Q: The target is crossover junction endodeoxyribonuclease RuvC.

Target sequence: MGILKAASSKKNLRPCVIGIDPGLANTGYGIISFSNNRFECIEYGSISTEPHLLQGERLLKIFDKVSELIEKYRPKEAGIETLYFAKNATSAMSVSEARGVVLLALAQGGVRVGEYAPNSIKKAVTGIAQAEKRQVQEAVKLILGLKEIPRPDHAADALAAAITKINLGDVGEVRAYV

Starting minibinder: VKLAPRFRIVLRQFANNYDGADEATKQDLKSLISIMIKAIGNDDPDDAAALKEFYDLVDAAEDDDEIEEIMEWLRQ

Modelled complex:
């Protein structure tokens, strides 16, 4: 794995945001460009890792793919959900490991990261902080004008985080909600 | 119809992302409004009532021109 080039050079990349929904078995990702108050969904998907692989191999696969997406799209910003560990410690540990690897890849790529509470994502996408995850996923489809709810569910959740980053913005730039 | 800002922002984003103003657009808009109504449940009855009123306005649109008027209103 090489260091990302500081002087990538001649590509005219659209400004875009990457959303990530970390998980050891499945990490969702979504790439959205935003200009002129308009979202364009560029790519989304999931990074799957098989349970028979060693933990380090699964984490490496996630790191490599996220790094590849950063090199390809050169996003300036990323949206990711803040961890919420109320109910399942085992699940939370594996999500935390995947999240750490994602954050490492984003940091290596110089990507500014916004972390958002689950209710902030729900509110940014539906207007309702208490919306159910399925309602958020359906709203993502409708807002982005997609033909179907993005599959797998992790990709829809990642797109929701990207939308939230755009809507809640970075210091000095106001987007979607005004 | 007066919609709370939290919904107006989302509906404006929807409208900004659609080029067309046809029956499929109308059905997608109705679906988004329905998601909002269901998610409110019993918590904000004035907001739910306003959303239901807007849903009925959208449902009543009979042609592409009427749908486009609604979409332009949302973009404001």
């Amino acid at each position: 794995m090489g260091i990302l080039k500081a002087a990538s050079s001649k590509k005219n990349l659209r400004p875009c945001v990457i959303g990530i929904d970390p998980g050891l078995a499945n990490t969702g990702y979504g790439i959205i460009s935003f200009s002129n108050n308009r979202f364009e969904c560029i790519e989304y998907g999931s990074i799957s890792t098989e349970p028979h692989l060693l933990q380090g191999e699964r984490l490496l696969k996630i790191f490599d793919k996220v790094s590849e997406l950063i090199e390809k799209y050169r996003p300036k910003e990323a949206g990711i959900e803040t961890l919420y560990f109320a109910k399942n410690a085992t699940s939370a540990m594996s999500v935390s490991e995947a999240r750490g690897v994602v954050l490492l890849a984003l940091a290596q790529g110089g990507v500014r990261v916004g972390e958002y509470a689950p209710n902030s994502i729900k509110k940014a996408v539906t207007g309702i902080a208490q919306a159910e995850k399925r309602q958020v996923q359906e709203a993502v489809k409708l807002i982005l004008g997609l033909k179907e709810i993005p599959r797998p569910d992790h990709a829809a959740d990642a797109l929701a985080a990207a939308i939230t980053k755009i809507n809640l913005g970075d210091v000095g730039e106001v987007r979607a909600y005004v | 119809v007066k919609l709370a800002p939290r919904f107006r922002i989302v509906l404006r984003q929807f409208a900004n992302n659609y080029d067309g103003a046809d029956e499929a657009t109308k059905q997608d808009l109705k679906s988004l409004i329905s998601i909002m109504i269901k998610a409110i449940g019993n918590d904000d009855p004035d907001d739910a009532a306003a959303l239901k009123e807007f849903y009925d306005l959208v449902d009543a649109a009979e042609d592409d021109d009427e749908i486009e008027e609604i979409m332009e209103w949302l973009r404001q």

All structures and binding changes here are computed predictions, not lab measurements.

Take I to Q at binder position 9, a first-helix residue with no stable hold on the target. Is this variant predicted to outperform the starting design at binding?

A: No, they perform about alike in the prediction. Q9 only grazes target N167, and binder N16 loses its backbone hydrogen bond to target R38. The starting design remains the running best.

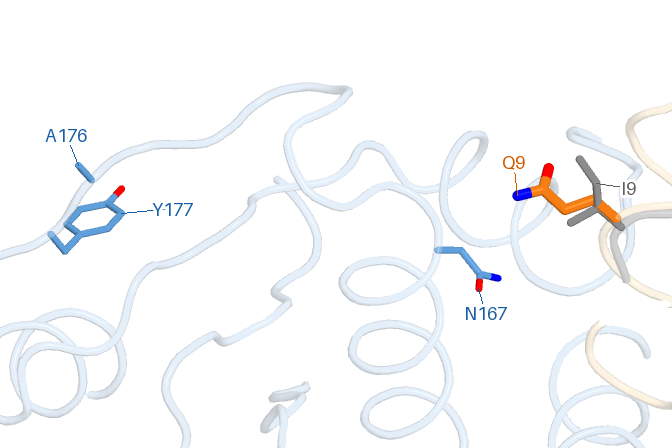
I to Q at position 9 with target N167, A176 and Y177; in close-ups the old side chain is gray, the new one orange and the target's residues blue. These views use one predicted model apiece and draw its polar contacts as dashes; the description keeps to bonds found in a majority of the models.

Q: Binder N17, in the first helix, hydrogen-bonds to the backbone of target F39 and I143 and rests against F39. Does N to R at position 17 enhance predicted binding?

A: No, it reduces predicted binding and is dropped. R17 touches target L144 and bonds to its backbone instead. Binder R6 gains contact with target K123, but binder N16 and Y18 lose hydrogen bonds to target R38 and L142. Arginine may be too long for this site.

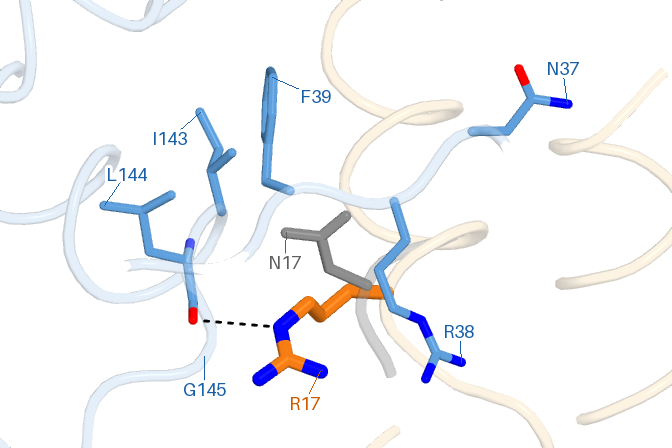
N to R at position 17, with target F39, I143 and L144.

Q: Hypothetically, would N to H at position 17, with A to G at position 39, make binding worse or better? Binder A39, in the second helix, lies against target I128 and A131.

A: Far worse, by prediction, so neither stays. H17 keeps the bond to target F39 but loses that to I143, leaning on L144 and G145. G39 hardly reaches target I128, and binder Y18, S31 and M36 lose contacts. The ring may crowd its site while glycine removes surface and loosens the helix, but their effects cannot be separated.

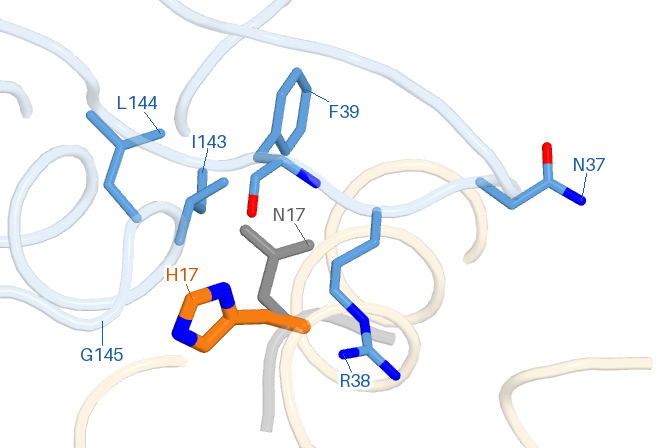
N to H at position 17, with target F39, I143, L144 and G145.

Q: Predict the consequence for target engagement of I to L at position 9, R to V at position 12 and A to Q at position 39. Of these, only A39 consistently touches the target, at I128 and A131.

A: Probably much weaker engagement, and the variant is discarded. It has no reliable modelled placement on the target, so contacts cannot explain the result or single out a substitution.

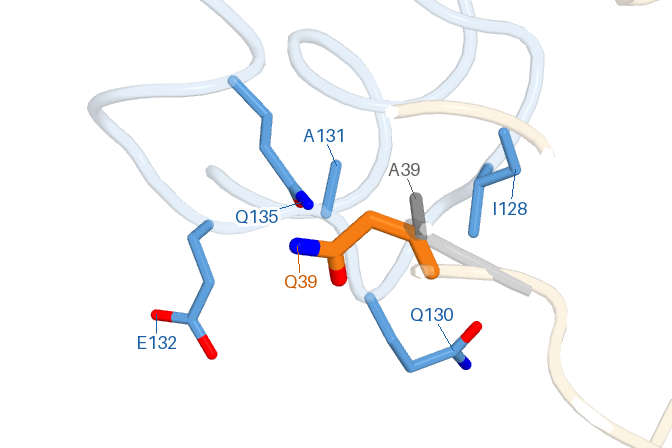
A to Q at position 39, with the variant laid onto the earlier design's pose, near target I128, A131 and Q135.

Q: Binder D19, in a loop, forms a salt bridge with target R38, and second-helix L32 meets target A139 and L142. Is a variant with D to S at position 19 and L to M at position 32 expected to outperform the running best?

A: No, it is expected to underperform by a wide margin and is set aside. Uncharged S19 loses the salt bridge. M32 keeps leucine's partners and adds target E138, but binder V10 slips from target V125 and I143, and binder N17 no longer rests against target F39. The lost charge pair is a plausible cause, though methionine may contribute.

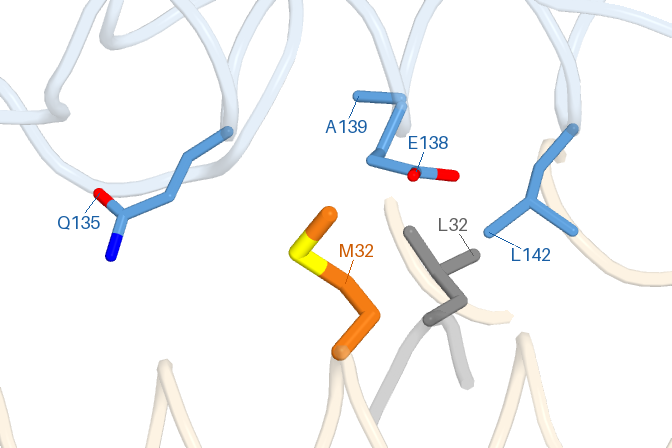
L to M at position 32, with target E138, A139 and L142.

Q: Does combining N to S at position 17, S to A at position 31 and N to D at position 42 enhance predicted binding? N17 bonds to target F39 and I143, second-helix S31 touches target L142, and loop residue N42 has no lasting contact.

A: Yes, it enhances predicted binding and becomes the running best. S17 keeps the bond to the target's I143 backbone and touches L144, A31 stays against L142, and D42 remains uninvolved. Binder R6 gains a hydrogen bond to the target's G127 backbone, and binder N16 pairs backbone to backbone with target F39. Small serine may let the chains settle together, and alanine suits both a helix and a leucine neighbour, but no substitution can take sole credit.

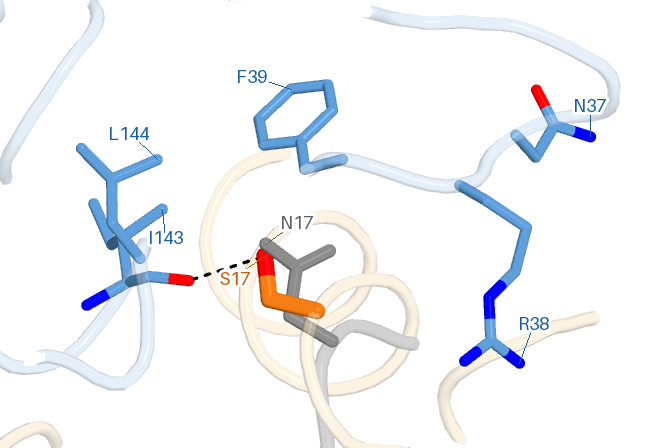
N to S at position 17, with target F39, I143 and L144.

Q: First-helix F7 sits against target G127 and I128. Would F to Y at position 7, with D to N at position 19, the partner of target R38, make binding worse or better?

A: Far worse in the prediction, which finds no dependable arrangement for the complex. Neither is kept. Tyrosine adds a hydroxyl near a nonpolar patch and asparagine removes the charge facing R38, so either could be responsible.

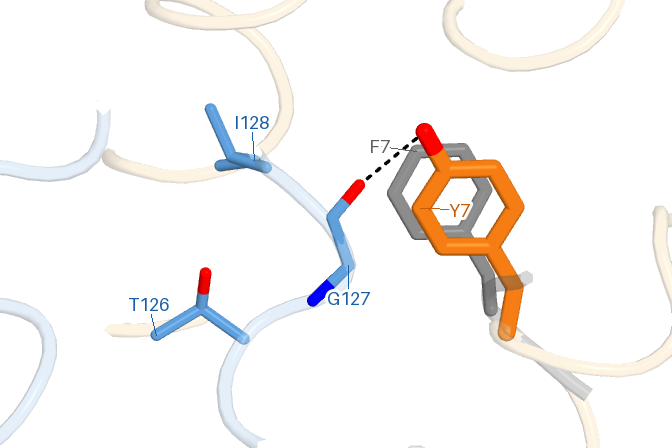
F to Y at position 7, with target T126, G127 and I128.

Q: Predict the consequence of I to V at position 9, L to M at position 32 and A to H at position 39. In the running best, I9 touches target N167, L32 meets A139 and L142, and A39 meets I128 and A131.

A: Probably much weaker engagement, so the running best stands. The binder's position is too uncertain to read contacts from. Both variants containing M32 fare badly, but each carries other changes.

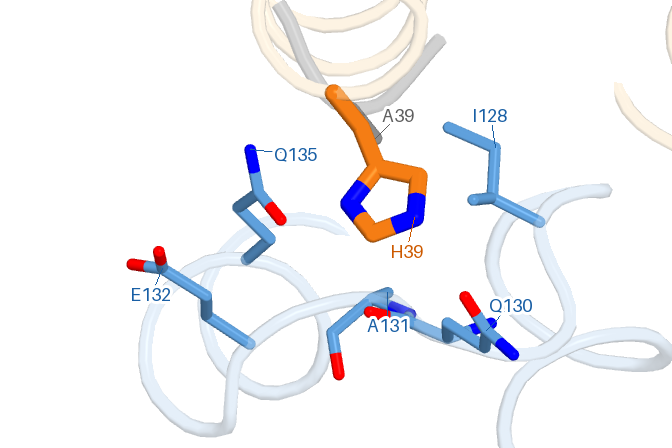
A to H at position 39, with target I128, A131 and Q135.

Q: Is a variant with F to G at position 7, D to P at position 19 and K to R at position 38 predicted to outperform the running best? F7 covers target G127 and I128, D19 pairs with target R38, and the binder's second-helix K38 just brushes target Q135.

A: No, it is predicted to underperform badly, with no trustworthy docking, and is dropped. Losing an aromatic ring and a salt bridge together probably matters more than exchanging one positive side chain for another.

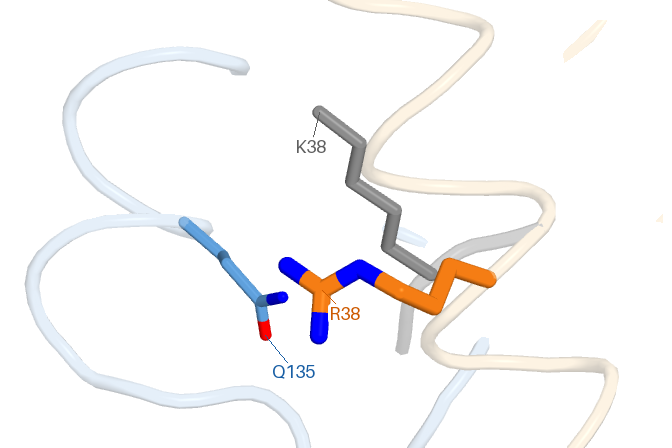
K to R at position 38, with the variant laid onto the earlier design's pose, near target Q135.

Q: Second-helix I35 lies against target Q135 and E138, and A39 against I128 and A131. Does I to A at position 35, with A to L at position 39, enhance predicted binding?

A: No, predicted binding is essentially unaltered, and the pair is not adopted. A35 keeps only target Q135, and L39 only I128. Binder F14 shifts from target L142 to A139, and binder S17 gains a bond to the L142 backbone. Meanwhile binder V10 and N16 lose contacts, and binder D28 nears the like-charged target E138. Gains and losses may cancel, and position 39 can evidently hold something larger than alanine in this setting.

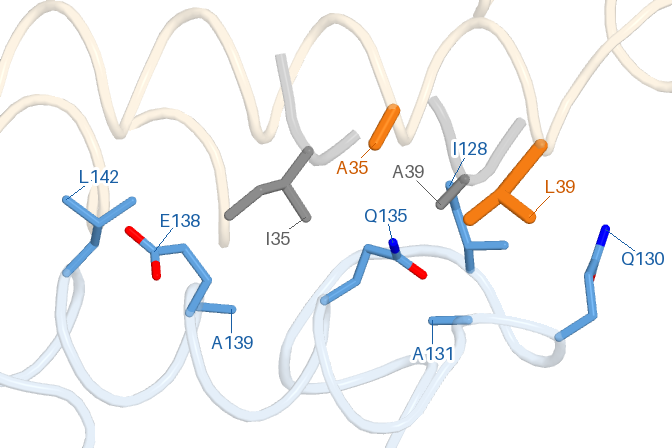
I to A at position 35 and A to L at position 39, with target I128, A131, Q135 and E138.

Q: Hypothetically, would R to Y at position 6, F to W at position 7 and F to Y at position 14 make binding worse or better? In the first helix, R6 bonds to the target's G127 backbone, F7 covers G127 and I128, and F14 touches L142 and I143.

A: Far worse, as modelled, and all are discarded. No convincing complex emerges. Larger or more polar rings may fit these surfaces poorly, and arginine's hydrogen bond may be missed, but the cause is unresolved.

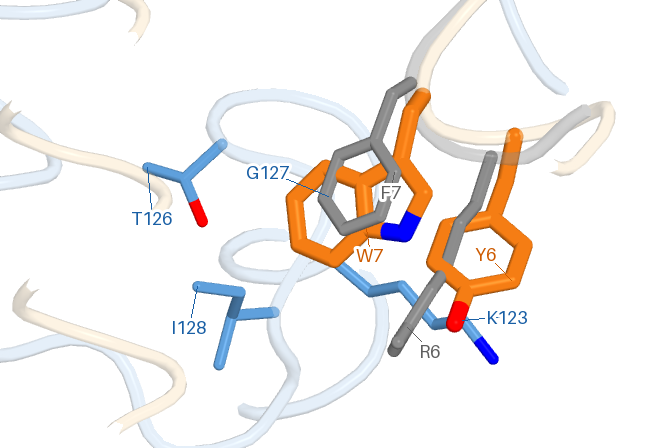
R to Y at position 6 and F to W at position 7, with target K123, G127 and I128.

Q: Predict the consequence of R to K at position 6 and N to Y at position 16. R6 bonds to target G127, while first-helix N16 touches target N37 and bonds to the backbone of N37 and F39.

A: Probably much weaker engagement, so neither is retained. K6 touches target K123 and G127, and Y16 touches N37, but their predecessors' hydrogen bonds are gone. That suggests proximity alone is a poor substitute for bonding to the target's backbone.

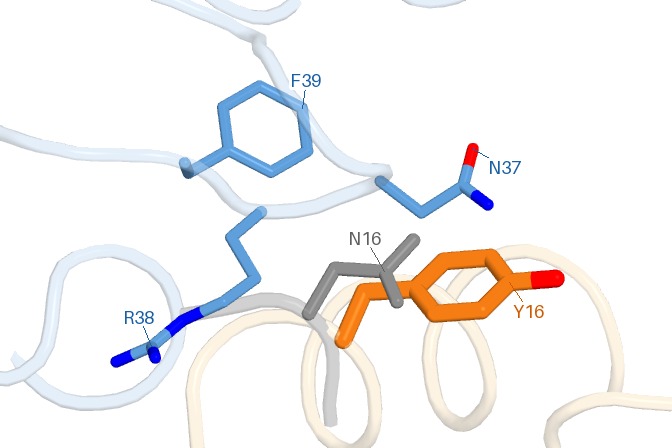
N to Y at position 16, with target N37, R38 and F39.

Q: Binder I40, in the second helix, touches target I128. Is the variant with I to L at position 40 expected to outperform the running best?

A: Yes, it is expected to outperform, and it becomes the running best. L40 touches the same I128, so the contacts do not explain the gain. Leucine favors helices more than isoleucine does and may also fit more snugly.

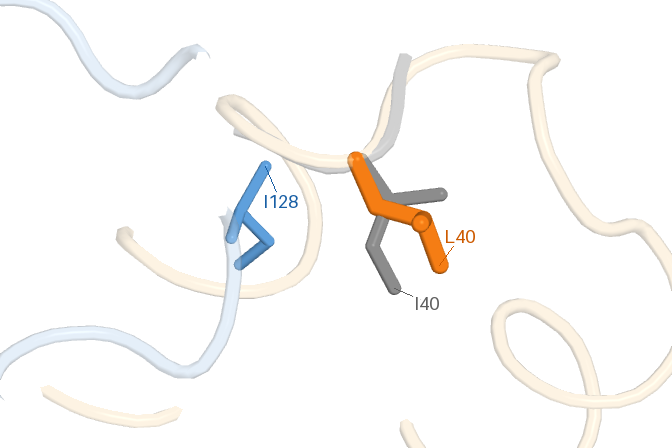
I to L at position 40, with target I128.

Q: Binder D43 sits in a loop without a persistent target partner. Does D to R at position 43 enhance predicted binding?

A: No, it greatly reduces predicted binding, so D43 stays. R43 has no partner either, yet binder N16 loses its backbone bond with target F39, and binder Y18 and A31 let go of target L142. The charge reversal may act indirectly, by disturbing the binder's shape or orientation.

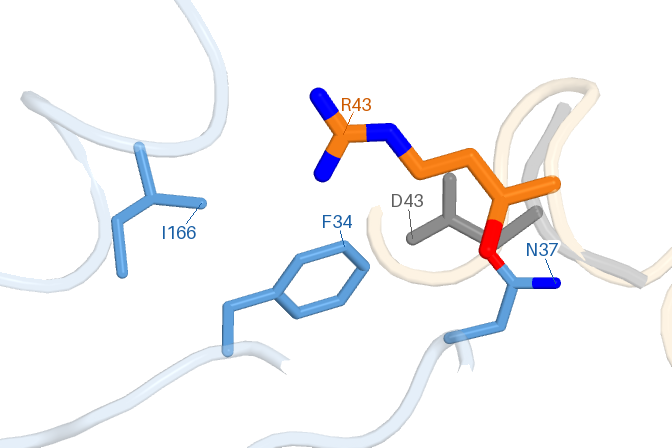
D to R at position 43, with the old binder laid onto the new pose, and target F34, N37 and I166.

Q: Would Q to N at position 13 and N to Q at position 16 make binding worse or better? First-helix Q13 touches target F39 and I143 and hydrogen-bonds to N167. N16 touches target N37 and F39, and its backbone bonds to R38 and F39.

A: Better, by prediction, and the pair joins the running best. N13 gives up target I143 but keeps F39 and N167. Q16 loses the R38 bond, keeps the F39 backbone pairing and hydrogen-bonds to N37. Binder S17 gains a bond to the target's F39 backbone, and binder L32 reaches target I143. Shortening one amide and lengthening the other may match the spacing of their partners, though neither is tested alone.

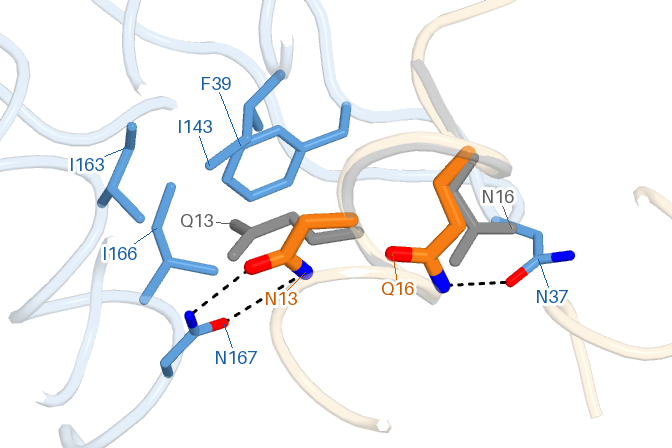
Q to N at position 13 and N to Q at position 16, with target N37, F39, I143 and N167.

Q: Predict the consequence of Q to N at position 16 and D to N at position 19. Q16 bonds to target N37 and F39, and D19 pairs with target R38.

A: Probably much weaker engagement, with no credible placement, so both are dropped. Earlier running bests accommodate N16, albeit alongside Q13, whereas every variant lacking D19 fares far worse. Suspicion therefore falls on the lost salt bridge, although D19 is never changed alone.

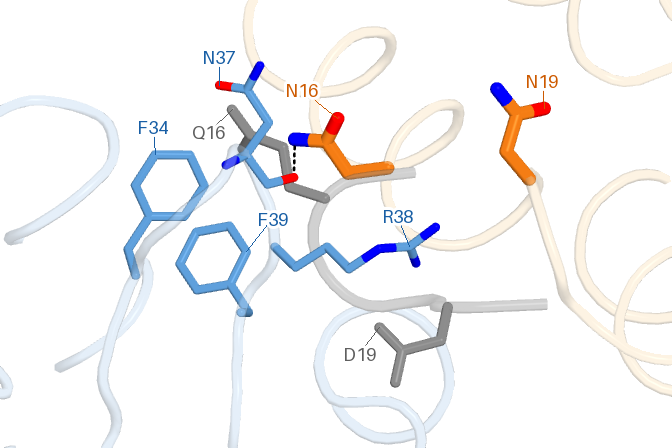
Q to N at position 16 and D to N at position 19, with target N37, R38 and F39.

Q: Which design is best overall?

A: The one carrying N13, Q16, S17, A31, L40 and D42. It is predicted to bind far better than the starting design, with a confidently modelled interface.

Final sequence: VKLAPRFRIVLRNFAQSYDGADEATKQDLKALISIMIKALGDDDPDDAAALKEFYDLVDAAEDDDEIEEIMEWLRQ

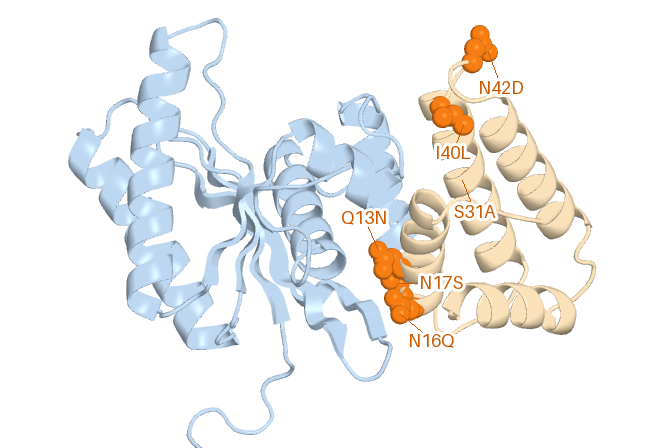
The whole final complex, with the target pale blue, the binder pale orange and side chains that differ from the start as orange spheres.

Q: What does this target want from a binder?

A: The predictions favor nonpolar side chains across the target's helical face and adjoining loop. Binder F7, A39 and L40 meet target I128, and binder V10 covers V125, T126 and I143. Binder F14, A31 and L32 gather around target L142, with binder I35 against Q135 and E138.

Alongside, they favor polar groups of suitable length: binder N13 for target N167, Q16 for N37, and a small S17 for the backbone of F39 and I143. Binder Y18 bonds to the target's L142 backbone, R6 lies by G127, and a negative D19 faces R38.

The clearest things to avoid are arginine at binder positions 17 and 43, each unfavorable alone. The predictions also discourage removing the charge at 19, replacing R6 or F7, methionine at 32, and rings at 16 or 17, though that evidence comes only from combined substitutions.